Substitutions in a nanobody designed against a Microbacteriaceae protein

The target is the methylated-DNA-[protein]-cysteine S-methyltransferase DNA binding domain-containing protein from Microbacteriaceae.

Target sequence: MDSEPEGAPDFVTAVLTVVESIPPGRVMAYGDVAAVLGTRAARAVGTVMARYGSDTAWWRVVRSGGAPPIGHEDRARVEYEREGTPLVETPTGYRVDVRTARWSGPHAGAWTDEPAGP

Starting nanobody, numbered sequentially rather than by an antibody scheme: DVQLVESGGGLVQPGGSLRLSCAASGFTLSDHDMGWFRQAPGKEREFIGAILWVGGMTFYAVSEKGRFTISRDNSKNTLYLQMNSLRPEDTAVYYCAAIEYYPHTGGQRVYWGQGTLVTVSS

Predicted complex (target, then binder):
Amino acid sequence: MDSEPEGAPDFVTAVLTVVESIPPGRVMAYGDVAAVLGTRAARAVGTVMARYGSDTAWWRVVRSGGAPPIGHEDRARVEYEREGTPLVETPTGYRVDVRTARWSGPHAGAWTDEPAGP
Amino acid sequence: DVQLVESGGGLVQPGGSLRLSCAASGFTLSDHDMGWFRQAPGKEREFIGAILWVGGMTFYAVSEKGRFTISRDNSKNTLYLQMNSLRPEDTAVYYCAAIEYYPHTGGQRVYWGQGTLVTVSS
């Protein structure tokens, strides 16, 4: 869907389904979710998550560089620690270690062994 | 032991249909992302599509053109590939696969079946 309107029912359902499919301990950036859906509209993914994402695994969708969802850093940390999501401490808080925790979705290149991280 | 066993392959005429099965043992199929691949002689292994562990959302390679459908039956711990409108170029060994994710340490492991041969003869 190259030009589907932001917030259309099919797009909303697709975004939420991808988010629910992110494995525990793994994360996607907003752009990664968009890429799985064949779109470049990361901002539209963000809008869907803000309006409809509260009952999903919302903490598994992160900002670029692994920053947790704005305004939900403490709640997200509870979920990351529960799932064993690798975190990096920073002077102002923390980030998800996306080098280790990133999930690229179930496309052709994802089907290879990847060794456990350090 | 984790094991994936494909079945249902065989000889089929062009335009025909075939359903492949992938029986999983040693793990719960619905807890894993599952995929179908094929490999024709002399070619690289080709991704057909996948079904995600949560919600059962399916993804297909662009080249598939809507002829193939992935499904699962969790009560039988079995993955399916329904193939319609078969063509001679669909002749290949078909493999199922499962991904196990390691949440605490990162990383993943892919388990492969041994494959089932599909021959579409004109």
């Amino acid at each position: 869907m190259d030009s589907e309107p932001e917030g259309a029912p099919d797009f909303v359902t697709a975004v939420l389904t991808v988010v629910e499919s992110i494995p525990p301990g793994r994360v996607m950036a907003y752009g990664d979710v968009a890429a799985v859906l064949g779109t470049r509209a990361a901002r539209a993914v963000g809008t869907v998550m803000a309006r409809y994402g509260s009952d999903t695994a919302w903490w598994r969708v992160v900002r670029s560089g692994g920053a947790p969802p704005i305004g939900h850093e403490d709640r997200a940390r509870v979920e990351y620690e529960r799932e064993g999501t690798p975190l990096v401490e920073t002077p102002t808080g923390y980030r998800v270690d996306v080098r280790t925790a990133r999930w690229s979705g179930p496309h052709a290149g994802a089907w290879t062994d990847e060794p456990a991280g350090p | 032991d984790v094991q994936l066993v494909e079945s249902g392959g065989g000889l089929v005429q062009p335009g025909g249909s075939l359903r492949l099965s992938c029986a999983a043992s040693g793990f719960t199929l619905s807890d894993h992302d599952m995929g179908w691949f094929r490999q024709a002689p002399g070619k690289e292994r080709e991704f057909i599509g996948a079904i995600l562990w949560v919600g059962g959302m399916t993804f297909y390679a662009v080249s598939e053109k809507g002829r193939f459908t992935i499904s699962r039956d969790n009560s039988k711990n079995t993955l399916y590939l329904q193939m319609n409108s078969l063509r001679p170029e669909d002749t290949a060994v078909y493999y199922c696969a499962a991904i196990e994710y390691y949440p605490h340490t990162g990383g993943q492991r892919v388990y492969w079946g041994q494959g089932t041969l599909v021959t579409v003869s004109s």

All structures and outcomes here are predicted by a model, not measured, and real binding may differ.

1. The starting nanobody is the first reference. D33P changes a CDR1 aspartate that grazes target W103 and W111, and R109Y a CDR3 arginine that grazes target D113. The mutant ranks worse, and neither substitution is kept. No reliable binding pose emerges. Proline may strain CDR1, but its effect cannot be separated from the tyrosine's.

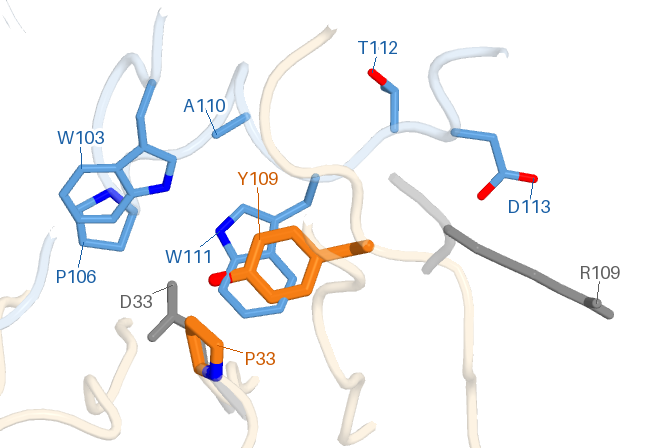
D33P and R109Y are overlaid on the reference pose near target W103, W111 and D113, with old side chains gray, new ones orange and target residues blue. Here and below, any dashes link polar atoms that lie close in one sampled model; the text follows the consensus of the predictions, so the two can differ.

2. In CDR3, I99T replaces an isoleucine resting against target W111, and G107T a glycine whose backbone hydrogen-bonds to target R26. Predicted affinity is lower, so the reference stands. The mutant's placement is uncertain; reduced nonpolar contact or crowding near R26 could be responsible.

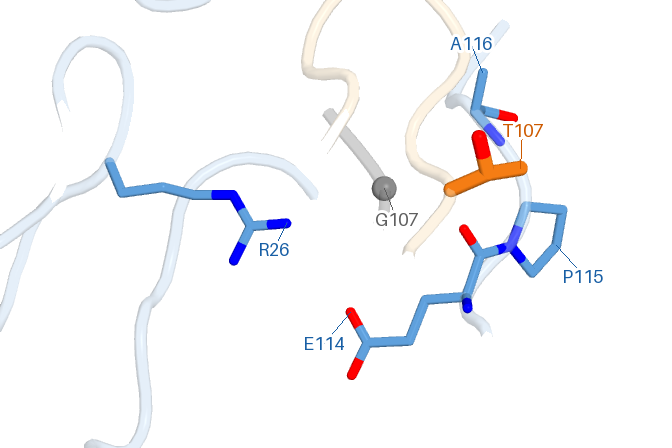
G107T is overlaid on the reference pose beside target R26 and E114 to A116.

3. Y101V removes a CDR3 tyrosine that lies against target P23, R26 and W103 and hydrogen-bonds to W103. The substitution is predicted to diminish binding and is dropped. There is no dependable pose, but valine probably cannot span the same surface, and its side chain forms no hydrogen bonds.

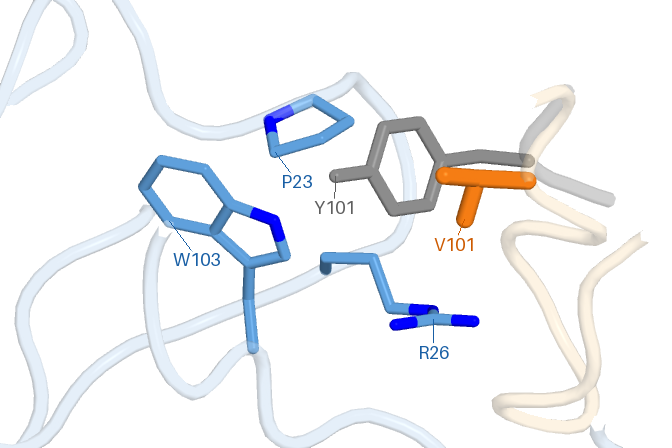
Y101V is superimposed on the reference pose among target P23, R26 and W103.

4. Y101W changes the same tyrosine, while A98E replaces a CDR3 alanine in marginal contact with target W111. This mutant ranks far worse and is discarded. Its contacts cannot be assigned with confidence. The indole may be too bulky for the tyrosine's site, or the glutamate's charge may be poorly accommodated.

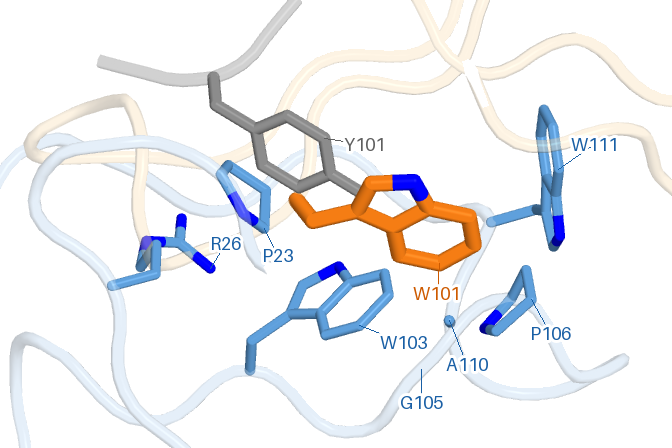
Y101W is laid onto the reference pose near target P23, R26, W103 and W111.

5. F59D puts aspartate in place of a CDR2 phenylalanine that sits against target V36 and P106. Predicted affinity is lower, and phenylalanine stays. Although the new pose is doubtful, a short, charged side chain is plausibly a poor partner for these nonpolar residues.

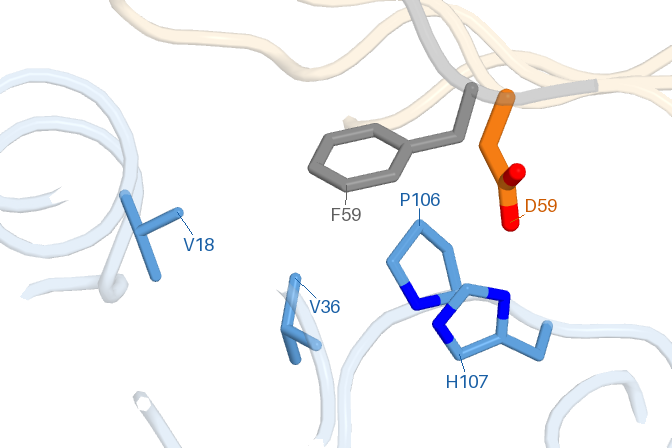
F59D is shown with target V18, V36, P106 and H107.

6. M34S alters a CDR1 methionine that only brushes target W111. V110I enlarges a CDR3 valine that contacts target W111 and T112 and hydrogen-bonds through its backbone to D113. The ranking is essentially unchanged, and neither is adopted. Isoleucine keeps those contacts and adds packing against D113, while serine still brushes W111. Elsewhere, binder D33 and T105 gain packing as L52 and W53 lose some, so the changes may cancel.

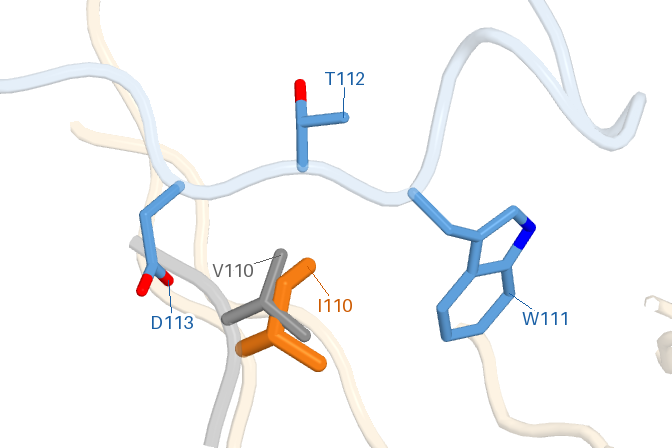
V110I is shown beside target W111, T112 and D113.

7. M57R replaces a CDR2 methionine lying on the target's helical residues A14, T17 and V18, and I99M replaces the isoleucine against target W111. Together they are predicted to diminish binding, leaving the reference in place. The model gives no trustworthy pose. Arginine may suit the largely nonpolar helix face poorly, though I99M could also contribute.

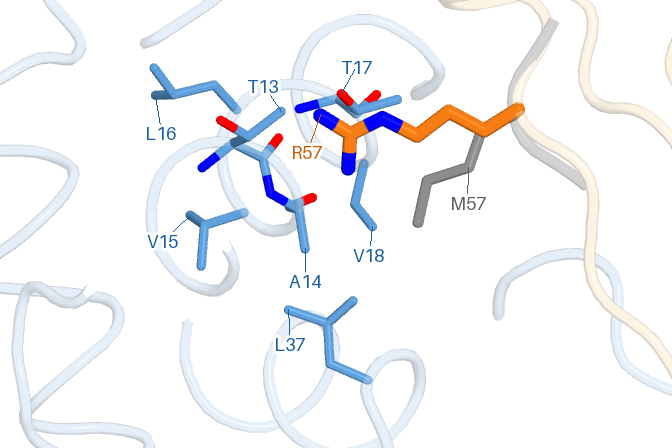
M57R is overlaid on the reference pose near target A14, T17, V18 and L37.

8. R109K exchanges the CDR3 arginine that grazes target D113 for another cation. Predicted affinity is about the same, and arginine is retained. Lysine forms a salt bridge with D113, and binder P103 meets target P24, while binder W53 loses its packing against P23 and P24. The salt bridge may do little more than repay the cost of removing water from its charges.

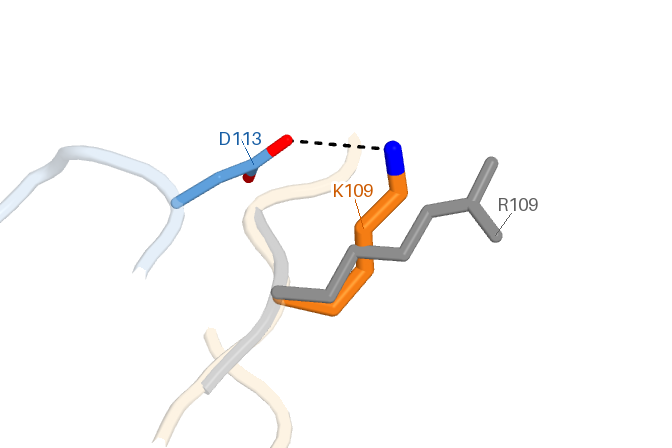
R109K is shown next to target D113.

9. G107A adds a methyl group to the CDR3 glycine whose backbone bonds to target R26. The mutant ranks worse and is set aside. It cannot be placed reliably. Since the mutant with threonine here also ranks worse, the loop may need glycine's small size or backbone freedom.

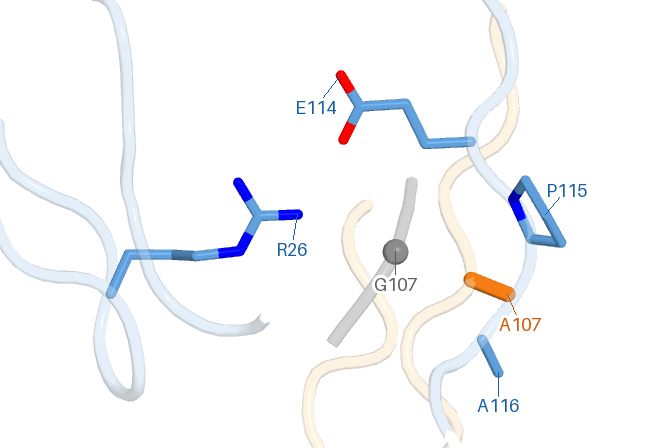
G107A is superimposed on the reference pose beside target R26 and E114 to A116.

10. M34A shortens the CDR1 methionine at the edge of target W111. The ranking hardly moves, and the reference stays. Alanine remains in marginal contact with W111, while binder L52 loses packing against target S21, and binder V54 loses contacts with E20 and S21. As with serine, the result suggests that the methionine side chain contributes little.

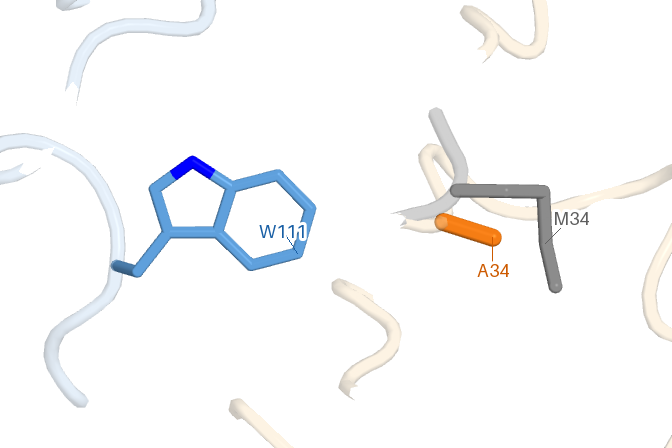
M34A is shown near target W111.

11. In CDR3, A97N replaces an alanine set against target W111, and Y101K the tyrosine spanning target P23, R26 and W103. Predicted affinity is far lower, and both are rejected. No convincing pose results. Lysine removes the ring and may repel R26, while asparagine may crowd W111; their shares are unknown.

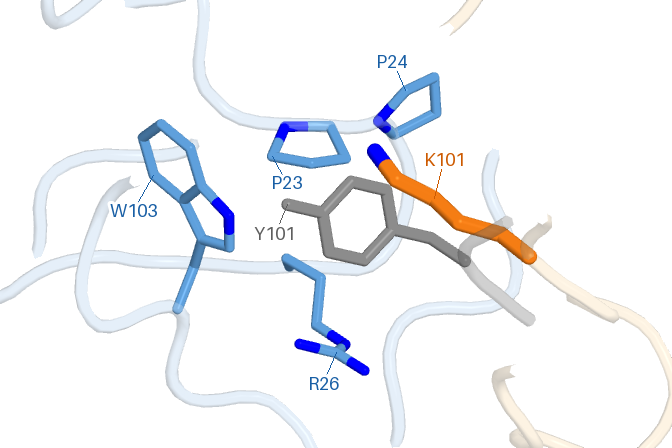
Y101K is laid onto the reference pose among target P23, P24, R26 and W103.

12. G55N adds a side chain to a CDR2 glycine with no consistent target contact. The mutant ranks better and becomes the reference. Asparagine rests against target S21 and hydrogen-bonds to it and to the E20 backbone. Binder H104 and G107 gain backbone bonds to target G84 and T100, respectively, while binder L52 and V54 lose contacts around E20 and S21. The amide probably helps by pairing with polar groups at this helix end.

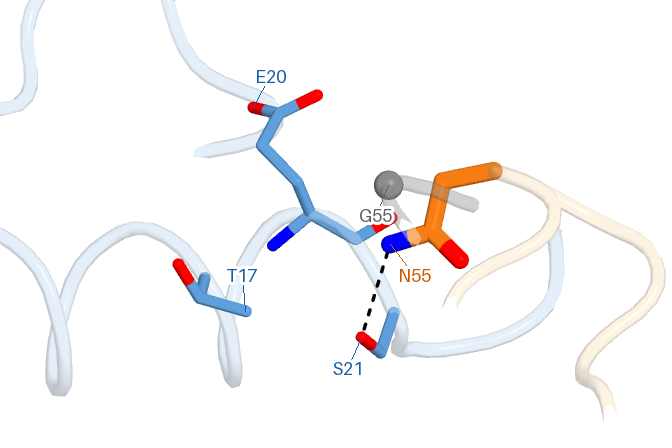
G55N is shown with target T17, E20 and S21.

13. G106L enlarges a CDR3 glycine that lightly contacts target R26, P86, T100 and P115 to G117. It is predicted to diminish binding greatly and is not carried forward. The resulting pose is unreliable. In this sequence context, the loop may be unable to make room for leucine.

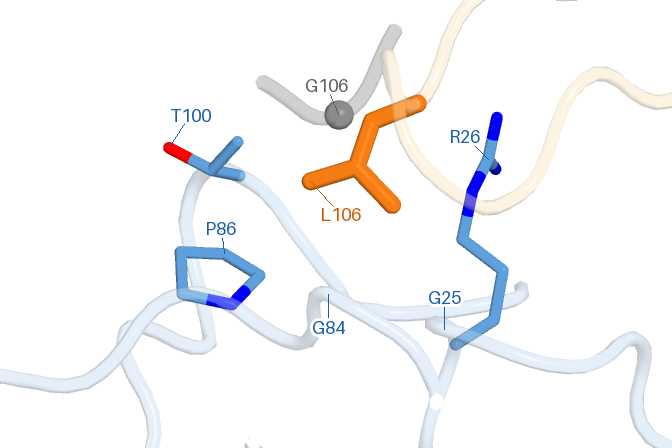
G106L is shown among target G25, R26, G84, P86 and T100.

14. V110K replaces the CDR3 valine that lies against target W111 and T112 and bonds through its backbone to D113. The mutant ranks far worse, so valine stays. Its new contacts are uncertain. Given that isoleucine appears tolerated, this site probably prefers a branched, nonpolar side chain to a long, charged one.

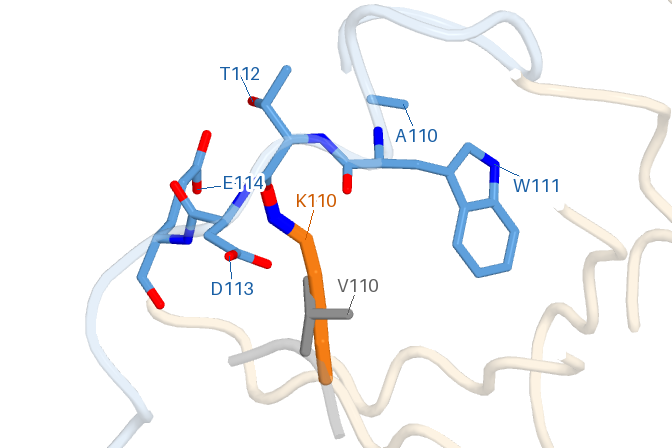
V110K is shown along target residues A110 to E114.

15. I99K introduces lysine where the CDR3 isoleucine meets target W111. Predicted affinity is higher, and I99K joins G55N in the reference. Lysine still lies against W111 and hydrogen-bonds to target S104 and the backbones of G105 and A110. Binder Y102 and Q108 also gain contacts, while the backbone bonds to target G84 and T100 disappear. Lysine's hydrocarbon stem probably preserves the packing while its amine reaches oxygen acceptors, a combination that neither threonine nor methionine offers.

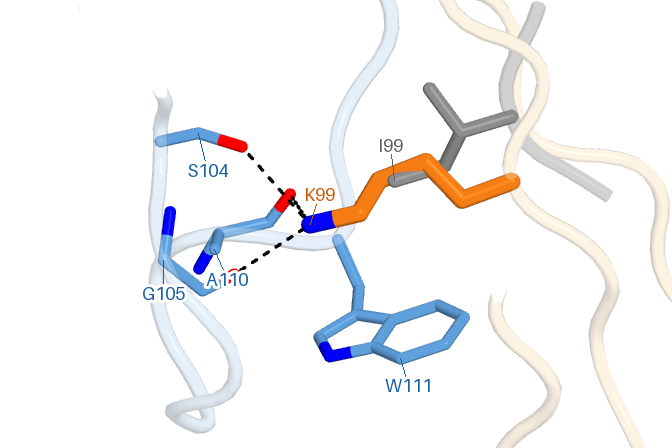
I99K is shown with target S104, G105, A110 and W111.

16. W53R replaces a CDR2 tryptophan resting on target P23 and P24, and G106L again replaces the glycine skimming target R26, T100 and P115 to G117. The pair is predicted to boost binding, and both are kept. Arginine contacts target S21 and hydrogen-bonds to its backbone. Leucine nestles against target G25, R26, P86 and T100, its backbone bonding to R26. Binder N55 trades its hydrogen bond to target S21 for one to T17, and binder V54 gains packing against T17 and E20. The contrast with mutant 13 suggests that W53R, I99K or both help accommodate leucine, but the contacts do not show how, and neither new substitution can be credited alone.

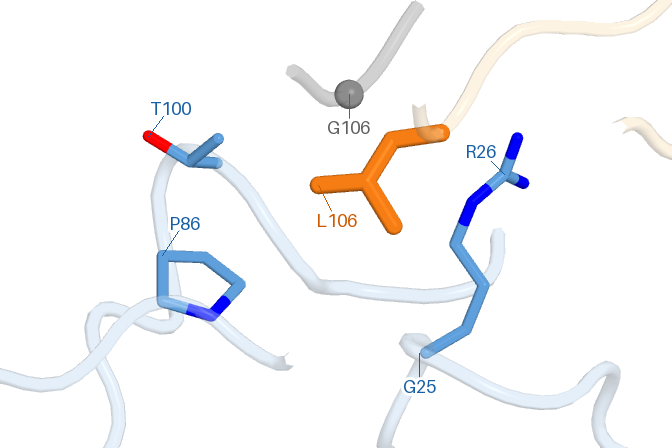
G106L is shown with target G25, R26, P86 and T100.

The best design carries W53R, G55N, I99K and G106L. It ranks far better than the starting nanobody, and its interface is predicted with moderate confidence.

Final sequence: DVQLVESGGGLVQPGGSLRLSCAASGFTLSDHDMGWFRQAPGKEREFIGAILRVNGMTFYAVSEKGRFTISRDNSKNTLYLQMNSLRPEDTAVYYCAAKEYYPHTLGQRVYWGQGTLVTVSS

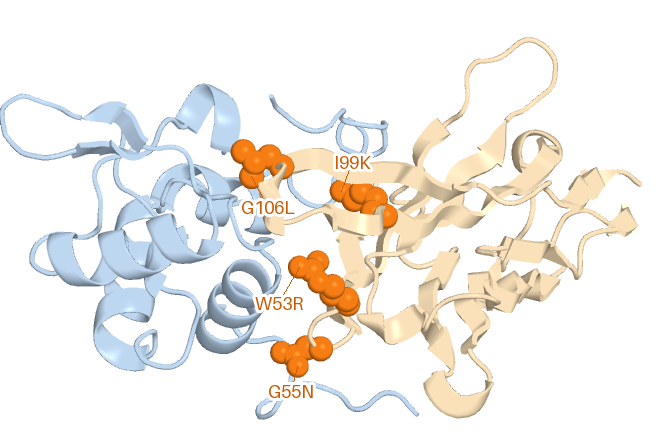
The final complex is shown with the target pale blue, the binder pale orange and the substituted side chains as orange spheres.

The predictions favor a binder that surrounds target W111 with nonpolar surface, supplied here by framework F37 and F47 and by CDR3 A97, V110 and the stem of K99. Binder position 110 appears to suit valine or isoleucine, whereas position 99 benefits from a lysine that also reaches the target backbone. Binder Q108 adds hydrogen bonds along the same target loop. Elsewhere in CDR3, the model prefers tyrosine at 101, against target P23 and W103, and glycine at 107, beside target R26.

In CDR2, the predictions favor phenylalanine at 59 against target V36 and P106, a hydrogen-bonding asparagine at 55 along the target helix and, less certainly, methionine at 57. Leucine at binder position 106 is favored only in the company of R53 and K99, while positions 34 and 109 show no gain from the substitutions tried. The changes to avoid, by these predictions, are replacing Y101, enlarging G107, placing aspartate at 59 or lysine at 110, and introducing L106 without those partners.